The starting design was a nanobody modelled against the putative sulfur carrier protein AF_0556 from Archaeoglobus fulgidus.

Target sequence: MVVVDARGSYCPGPLMEMIKTLKQVEVGEVVEVLSSDESSAKDIPEWVKKAGHELVEVKKEEDYWRIVVKKLK

Starting design: QVQLVESGGGLVQAGGSLRLSCAASGLDSDDYMFAWFRRAPGKEREFVAAIIPAIGMTYYADSVKGRFTISRDHAKNTVSLQMNSLRPEDTAVYYCAAVSLNNAHHYRNPNLYDYWGQGTRVTVSA

The two are predicted to dock like this:
């Protein structure tokens, strides 16, 4: 599992960092994104669905979002 | 040299529609995030809508959500803003802006956009 710590960034920064990481990993790899921007809970899942990857989890922690994605292609 | 040229502004009655266009030259639109901002008299620039064409993502200010649609025509290298159900408070000069995807850190912040058009005036009468 690869962790993308994008806390402190604003939308679409966390999504763009996740996309960069997904390009660098193999199919089947799991990527975890940490984001302090509330908008990431909407735009990351939207893009993941459109791109054909698996949205494994979207969880609000105390002061950030944890979003887990599995690369499918 | 990068240029953004807006068109499509004008006078329209409340409830009407306008379509703004932003013609881009000197750049590949797949490498950029585009946005529309607007400035009403005496106010700061306000974010309206953004698009990242390469990944098909769009973003809207709450005040225009459901009424405005941003889109890109790849063949013409243009970004458009379809404005429906116009209200007098939509009266403003509308600006097209662009920033490289490498620097797309905050779509609402006008200070992060590198390129700007000169604006097109939209007036919505009661």
């Amino acid at each position: 599992m690869v962790v993308v710590d994008a806390r402190g960034s604003y939308c679409p920064g966390p999504l763009m960092e996740m996309i960069k990481t997904l390009k660098q990993v193999e199919v089947g790899e799991v990527v975890e994104v940490l984001s302090s921007d509330e908008s990431s809970a909407k735009d990351i899942p939207e893009w993941v669905k459109k791109a054909g990857h698996e949205l494994v989890e979207v969880k609000k922690e105390e002061d950030y979002w944890r979003i887990v994605v599995k690369k499918l292609k | 040299q990068v240029q953004l040229v807006e068109s499509g502004g004008g006078l329209v009655q409340a409830g009407g529609s306008l379509r703004l266009s932003c013609a881009a030259s000197g750049l590949d639109s797949d490498d950029y995030m585009f946005a529309w901002f607007r400035r009403a008299p005496g106010k700061e620039r306000e974010f309206v809508a953004a698009i990242i064409p390469a990944i098909g993502m769009t973003y809207y200010a709450d005040s225009v959500k459901g009424r405005f649609t941003i889109s890109r025509d790849h063949a013409k290298n243009t970004v458009s803003l379809q404005m429906n159900s116009l209200r007098p408070e939509d009266t403003a000069v509308y600006y097209c802006a662009a920033v490289s995807l490498n620097n797309a850190h905050h779509y609402r912040n006008p200070n992060l956009y590198d390129y700007w058009g000169q604006g097109t005036r939209v007036t919505v009468s009661a």

With residues numbered sequentially along each chain, the binder's CDR2 lay against the target's helices: I55 met I19 and W47, M57 covered D43, E46 and W47, and Y59 hydrogen-bonded to D43. The target's Y10–C11–P12 loop was held by binder residues M33, I52, Y59, H106 and Y107, while L101 in CDR3 rested against target M16. All structures and outcomes described here were computed, and none was measured.

## Variant 1: H105L

Leucine replaced H105 in CDR3, which only grazed target Y10 through G13. The variant scored level with the starting design and was not retained. Leucine likewise only brushed the loop, suggesting that neither side chain contributed much.

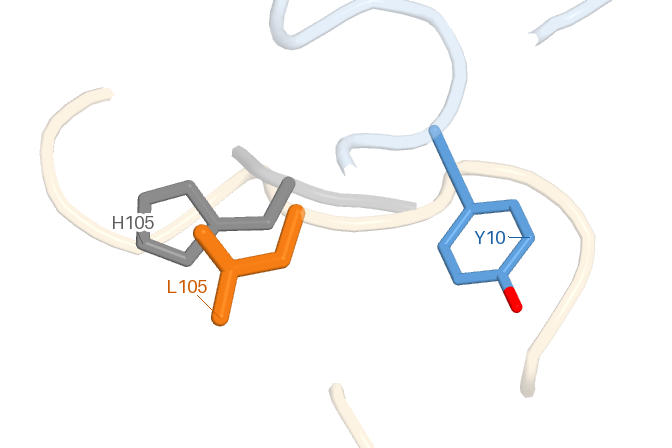
H105L beside target Y10, with the old side chain in gray, the new one in orange and the target in blue. Throughout, dashed lines are the polar contacts of just the one model drawn; the text goes by what most predictions agree on, which may be fewer bonds.

## Variant 2: G56E and Y107D

Binder G56 made a backbone hydrogen bond to target K50, while Y107 bonded backbone to backbone with target C11 and contacted C11 and P12. Substituting glutamate and aspartate, respectively, was predicted to strengthen binding, and this variant became the running best. Both bonds survived, but D107 no longer reached P12, and binder L101 left target M16. These contacts did not explain the gain, and neither substitution could be credited alone.

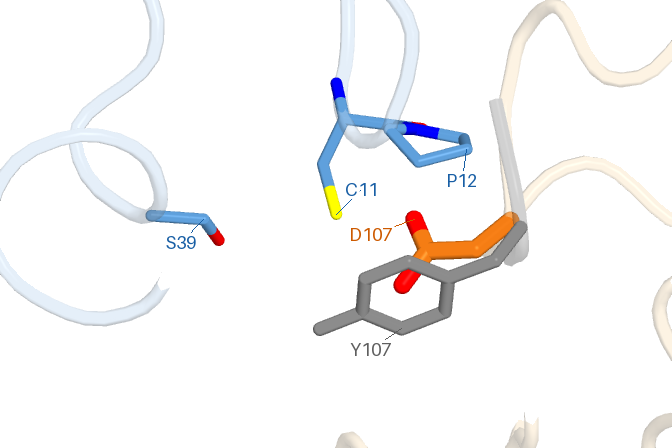
Y107D with target C11, P12 and S39.

## Variant 3: Y59K

Binder Y59, which touched target C11 and hydrogen-bonded to D43, became lysine. The variant was predicted to bind more weakly than the running best. Lysine formed a salt bridge with D43, and binder E56 formed another with target K50, but binder M57 lost target E46 and W47. Charge pairing apparently could not replace the packing around the aromatic ring.

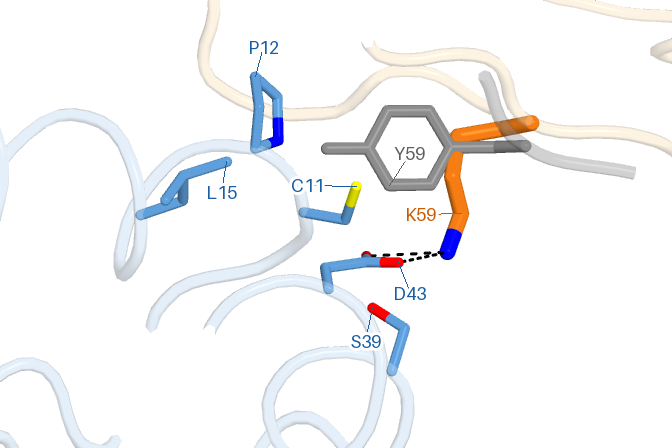
Y59K with target C11, P12, L15 and D43.

## Variant 4: H105N

Asparagine replaced binder H105, then in faint contact with target Y10 and C11. This scored below the running best. N105 remained peripheral and binder Y59 gained target P12, so the contacts offered no clear cause.

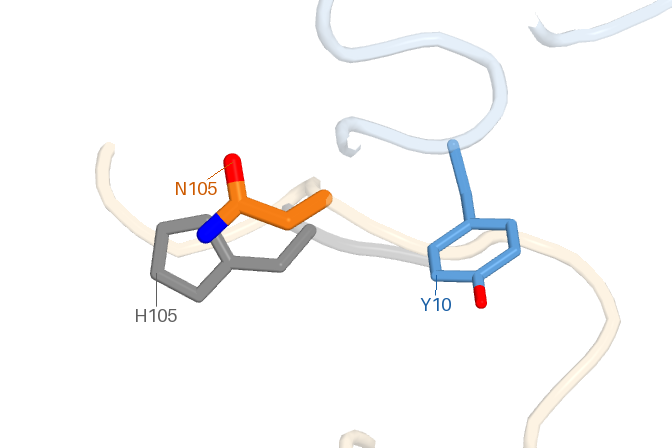
H105N beside target Y10.

## Variant 5: I55L

In CDR2, I55 lay against target L15, I19 and W47 and was changed to leucine. The substitution was predicted to weaken binding. Leucine traded L15 for target M16, and binder M57 also lost L15, suggesting that the altered branching fitted less well in this background.

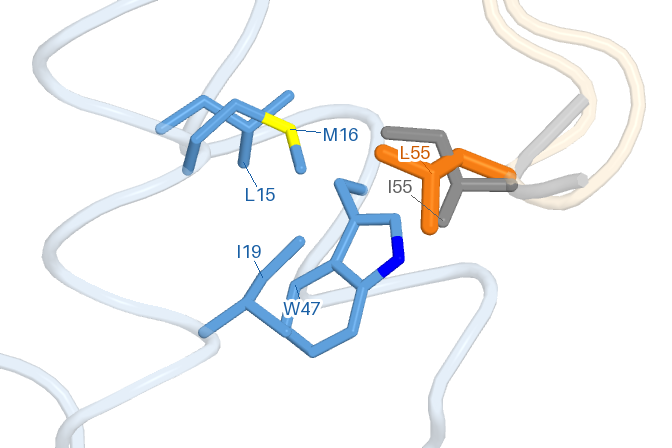
I55L among target L15, M16, I19 and W47.

## Variant 6: Y59N

Binder Y59, spanning target C11 and D43, was shortened to asparagine. The result scored far below the running best. Asparagine only skimmed C11 and lost D43, while binder M57 lost target E46 and W47. Although able to hydrogen-bond, it probably lacked the reach and bulk of tyrosine.

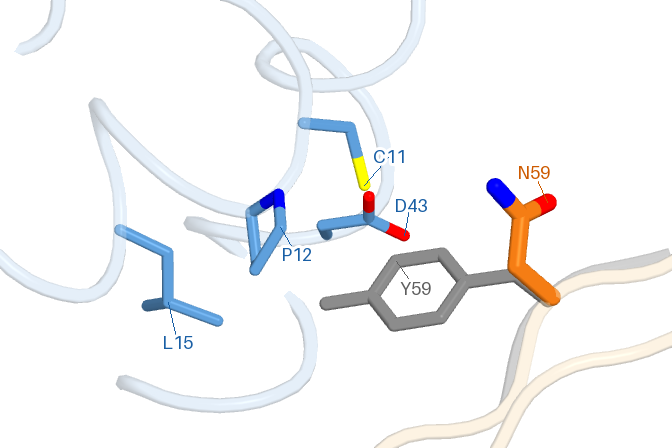
Y59N with target C11, P12, L15 and D43.

## Variant 7: I55K and Y59N

Lysine replaced binder I55 at target L15, I19 and W47, and asparagine replaced Y59 at target C11 and D43. The pair was predicted to bind far more weakly. The complex could not be placed reliably enough to read contacts. A charge on the hydrophobic patch may have been costly, but Y59N alone had already caused a large drop.

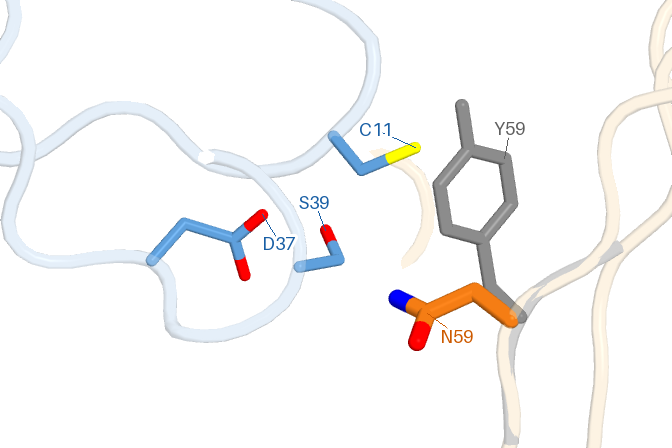
Y59N with target C11, D37 and S39, with the old binder superimposed on the new pose.

## Variant 8: E56Y and A104L

Binder E56, bonded through its backbone to target K50, became tyrosine, and A104, against target P12, became leucine. Together they scored far below the running best. Both contacts persisted and binder H105 gained hydrogen bonds to target S9 and E17, but binder H106 and D107 lost target Y10 and C11, including the backbone bond. The bulkier leucine may have displaced CDR3, although its effect was not isolated.

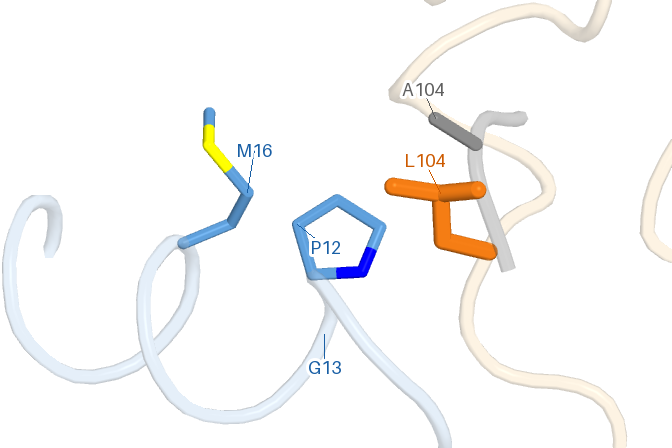
A104L with target P12, G13 and M16.

## Variant 9: D107L

Leucine replaced D107 in CDR3, which touched target C11 and bonded to its backbone. Predicted to bind more tightly, this variant became the running best. Leucine kept both interactions and added target P12, whose nonpolar ring probably suited a hydrocarbon neighbour better than a carboxylate.

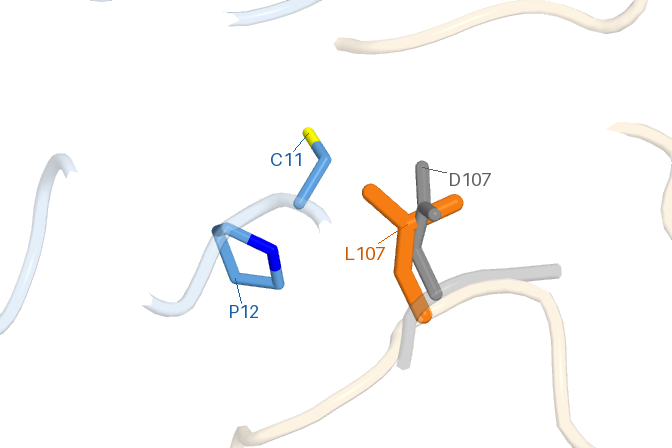
D107L with target C11 and P12.

## Variant 10: I55L

With L107 in place, binder I55 touched target I19 and W47 and was again changed to leucine. The variant scored slightly above the running best and replaced it. Leucine kept both contacts, while binder M57 lost target L15. Unlike in variant 5, isoleucine had no L15 contact to forfeit, which may have lowered the cost, though the small gain remained unexplained.

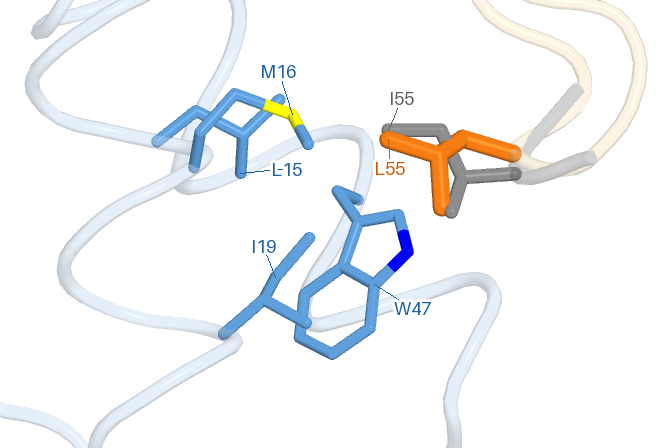
I55L among target L15, M16, I19 and W47.

## Variant 11: M57H

Histidine replaced binder M57, which stretched across target D43, E46 and W47. This was predicted to weaken binding greatly. Histidine missed E46, binder Y59 lost its packing against D43, and the backbone bond to target K50 moved from binder E56 to L55. A rigid polar ring probably followed the helix less well than flexible methionine.

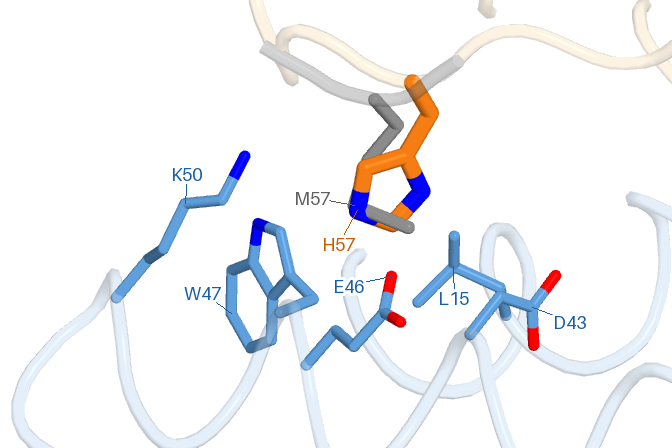
M57H with target D43, E46, W47 and K50.

## Variant 12: L101M

L101 in CDR3, resting against target M16, became methionine. Predicted binding was essentially unchanged, and leucine stayed. Methionine made the same contact, suggesting that either hydrophobic side chain sufficed.

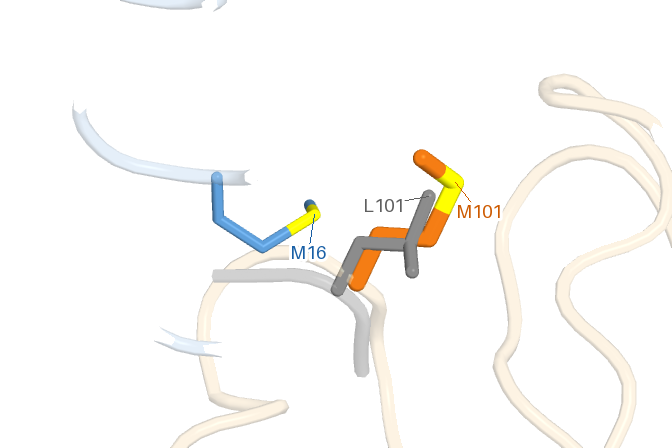
L101M beside target M16.

## Variant 13: I52F and L55M

Phenylalanine replaced binder I52 at target P12, and methionine replaced L55 at target I19 and W47. The variant was predicted to bind much more weakly. F52 moved to target L15 and M16, while M55 left I19 and reached target K50 and A51. The larger ring or the longer chain may have pushed CDR2 out of position, but their effects could not be separated.

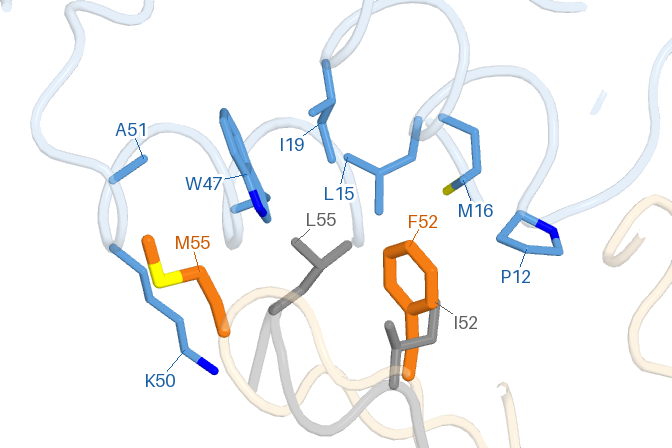
I52F and L55M with target P12, L15, M16, I19, W47 and K50.

## Variant 14: H105D and H106Y

Binder H105, at the fringe of the target loop, became aspartate, and H106, against target Y10, became tyrosine. The pair scored slightly below the running best. Both new residues hydrogen-bonded to the Y10 backbone and binder R108 formed a salt bridge with target D37, while binder L101 lost target M16. The added polar contacts may not have repaid the cost of shedding water.

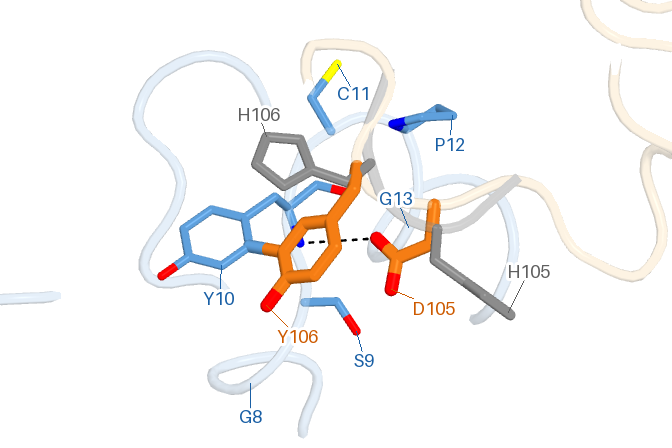
H105D and H106Y along target G8 through G13.

## Variant 15: H106N

Asparagine replaced binder H106 beside target Y10. The variant scored about the same as the running best and was not kept. N106 preserved that contact, suggesting that a ring was unnecessary, while binder L55 exchanged target W47 for M16.

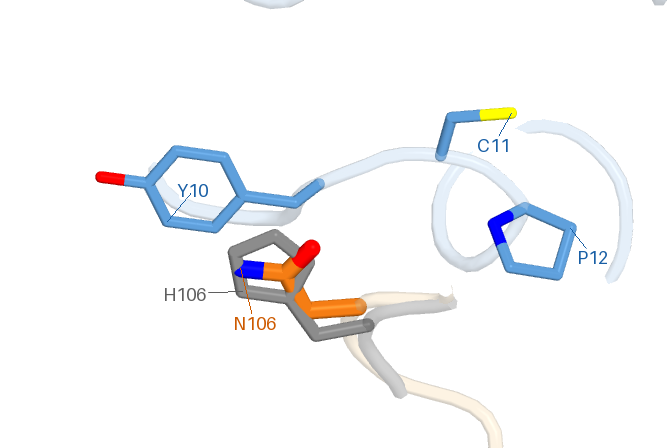
H106N with target Y10, C11 and P12.

## Variant 16: L55I and L107Y

Binder L55, at target I19 and W47, and L107, at target C11 and P12, reverted to their starting identities. The reversal was predicted to weaken binding. Both positions kept their partners, so side-chain shape may have mattered, but the contacts did not identify a cause.

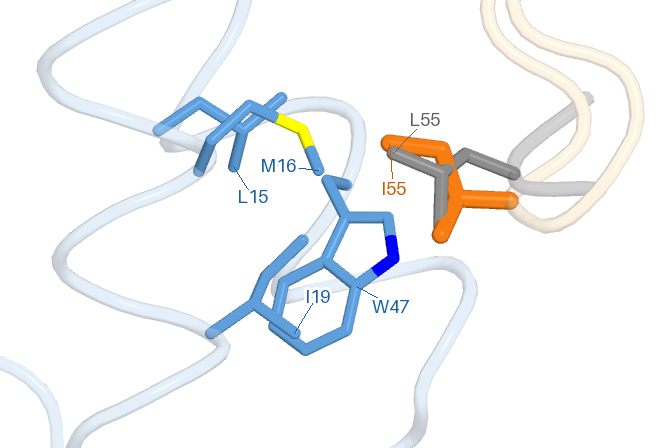
L55I among target L15, M16, I19 and W47.

## The final design and the target's preferences

The overall best was variant 10, which carried I55L, G56E and Y107L and scored far above the start, with a confidently modelled interface.

Final design: QVQLVESGGGLVQAGGSLRLSCAASGLDSDDYMFAWFRRAPGKEREFVAAIIPALEMTYYADSVKGRFTISRDHAKNTVSLQMNSLRPEDTAVYYCAAVSLNNAHHLRNPNLYDYWGQGTRVTVSA

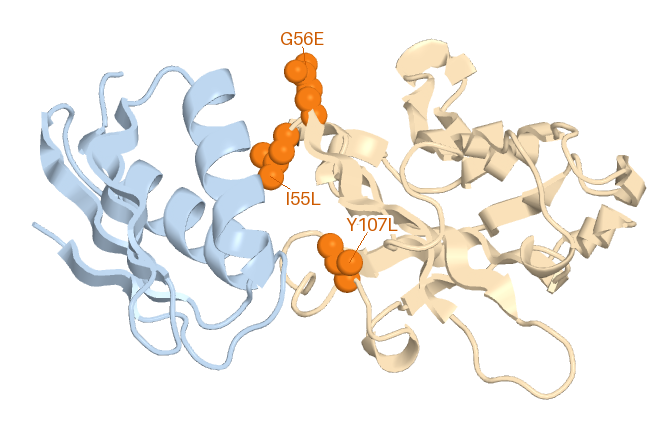
The final complex, with the target in pale blue, the binder in pale orange and side chains differing from the start as orange spheres.

Along the target's helices, the predictions favored tyrosine at binder position 59 to reach D43, methionine at 57 to cover D43, E46 and W47, and an aliphatic residue at 55 against I19 and W47, with leucine slightly preferred only alongside L107. At the target's loop, they favored leucine over aspartate at binder position 107, combining a backbone bond to C11 with nonpolar contact to P12. Binder M33 and I52 also flanked that proline, and E56 held target K50 through its backbone.

Binder position 101 tolerated methionine and 106 asparagine, while 105 accepted leucine but not asparagine. The predictions disfavored lysine or asparagine at 59, histidine at 57, and the paired substitutions that enlarged 52 or 104. Extra hydrogen bonds and salt bridges did not rescue variants that gave up established packing.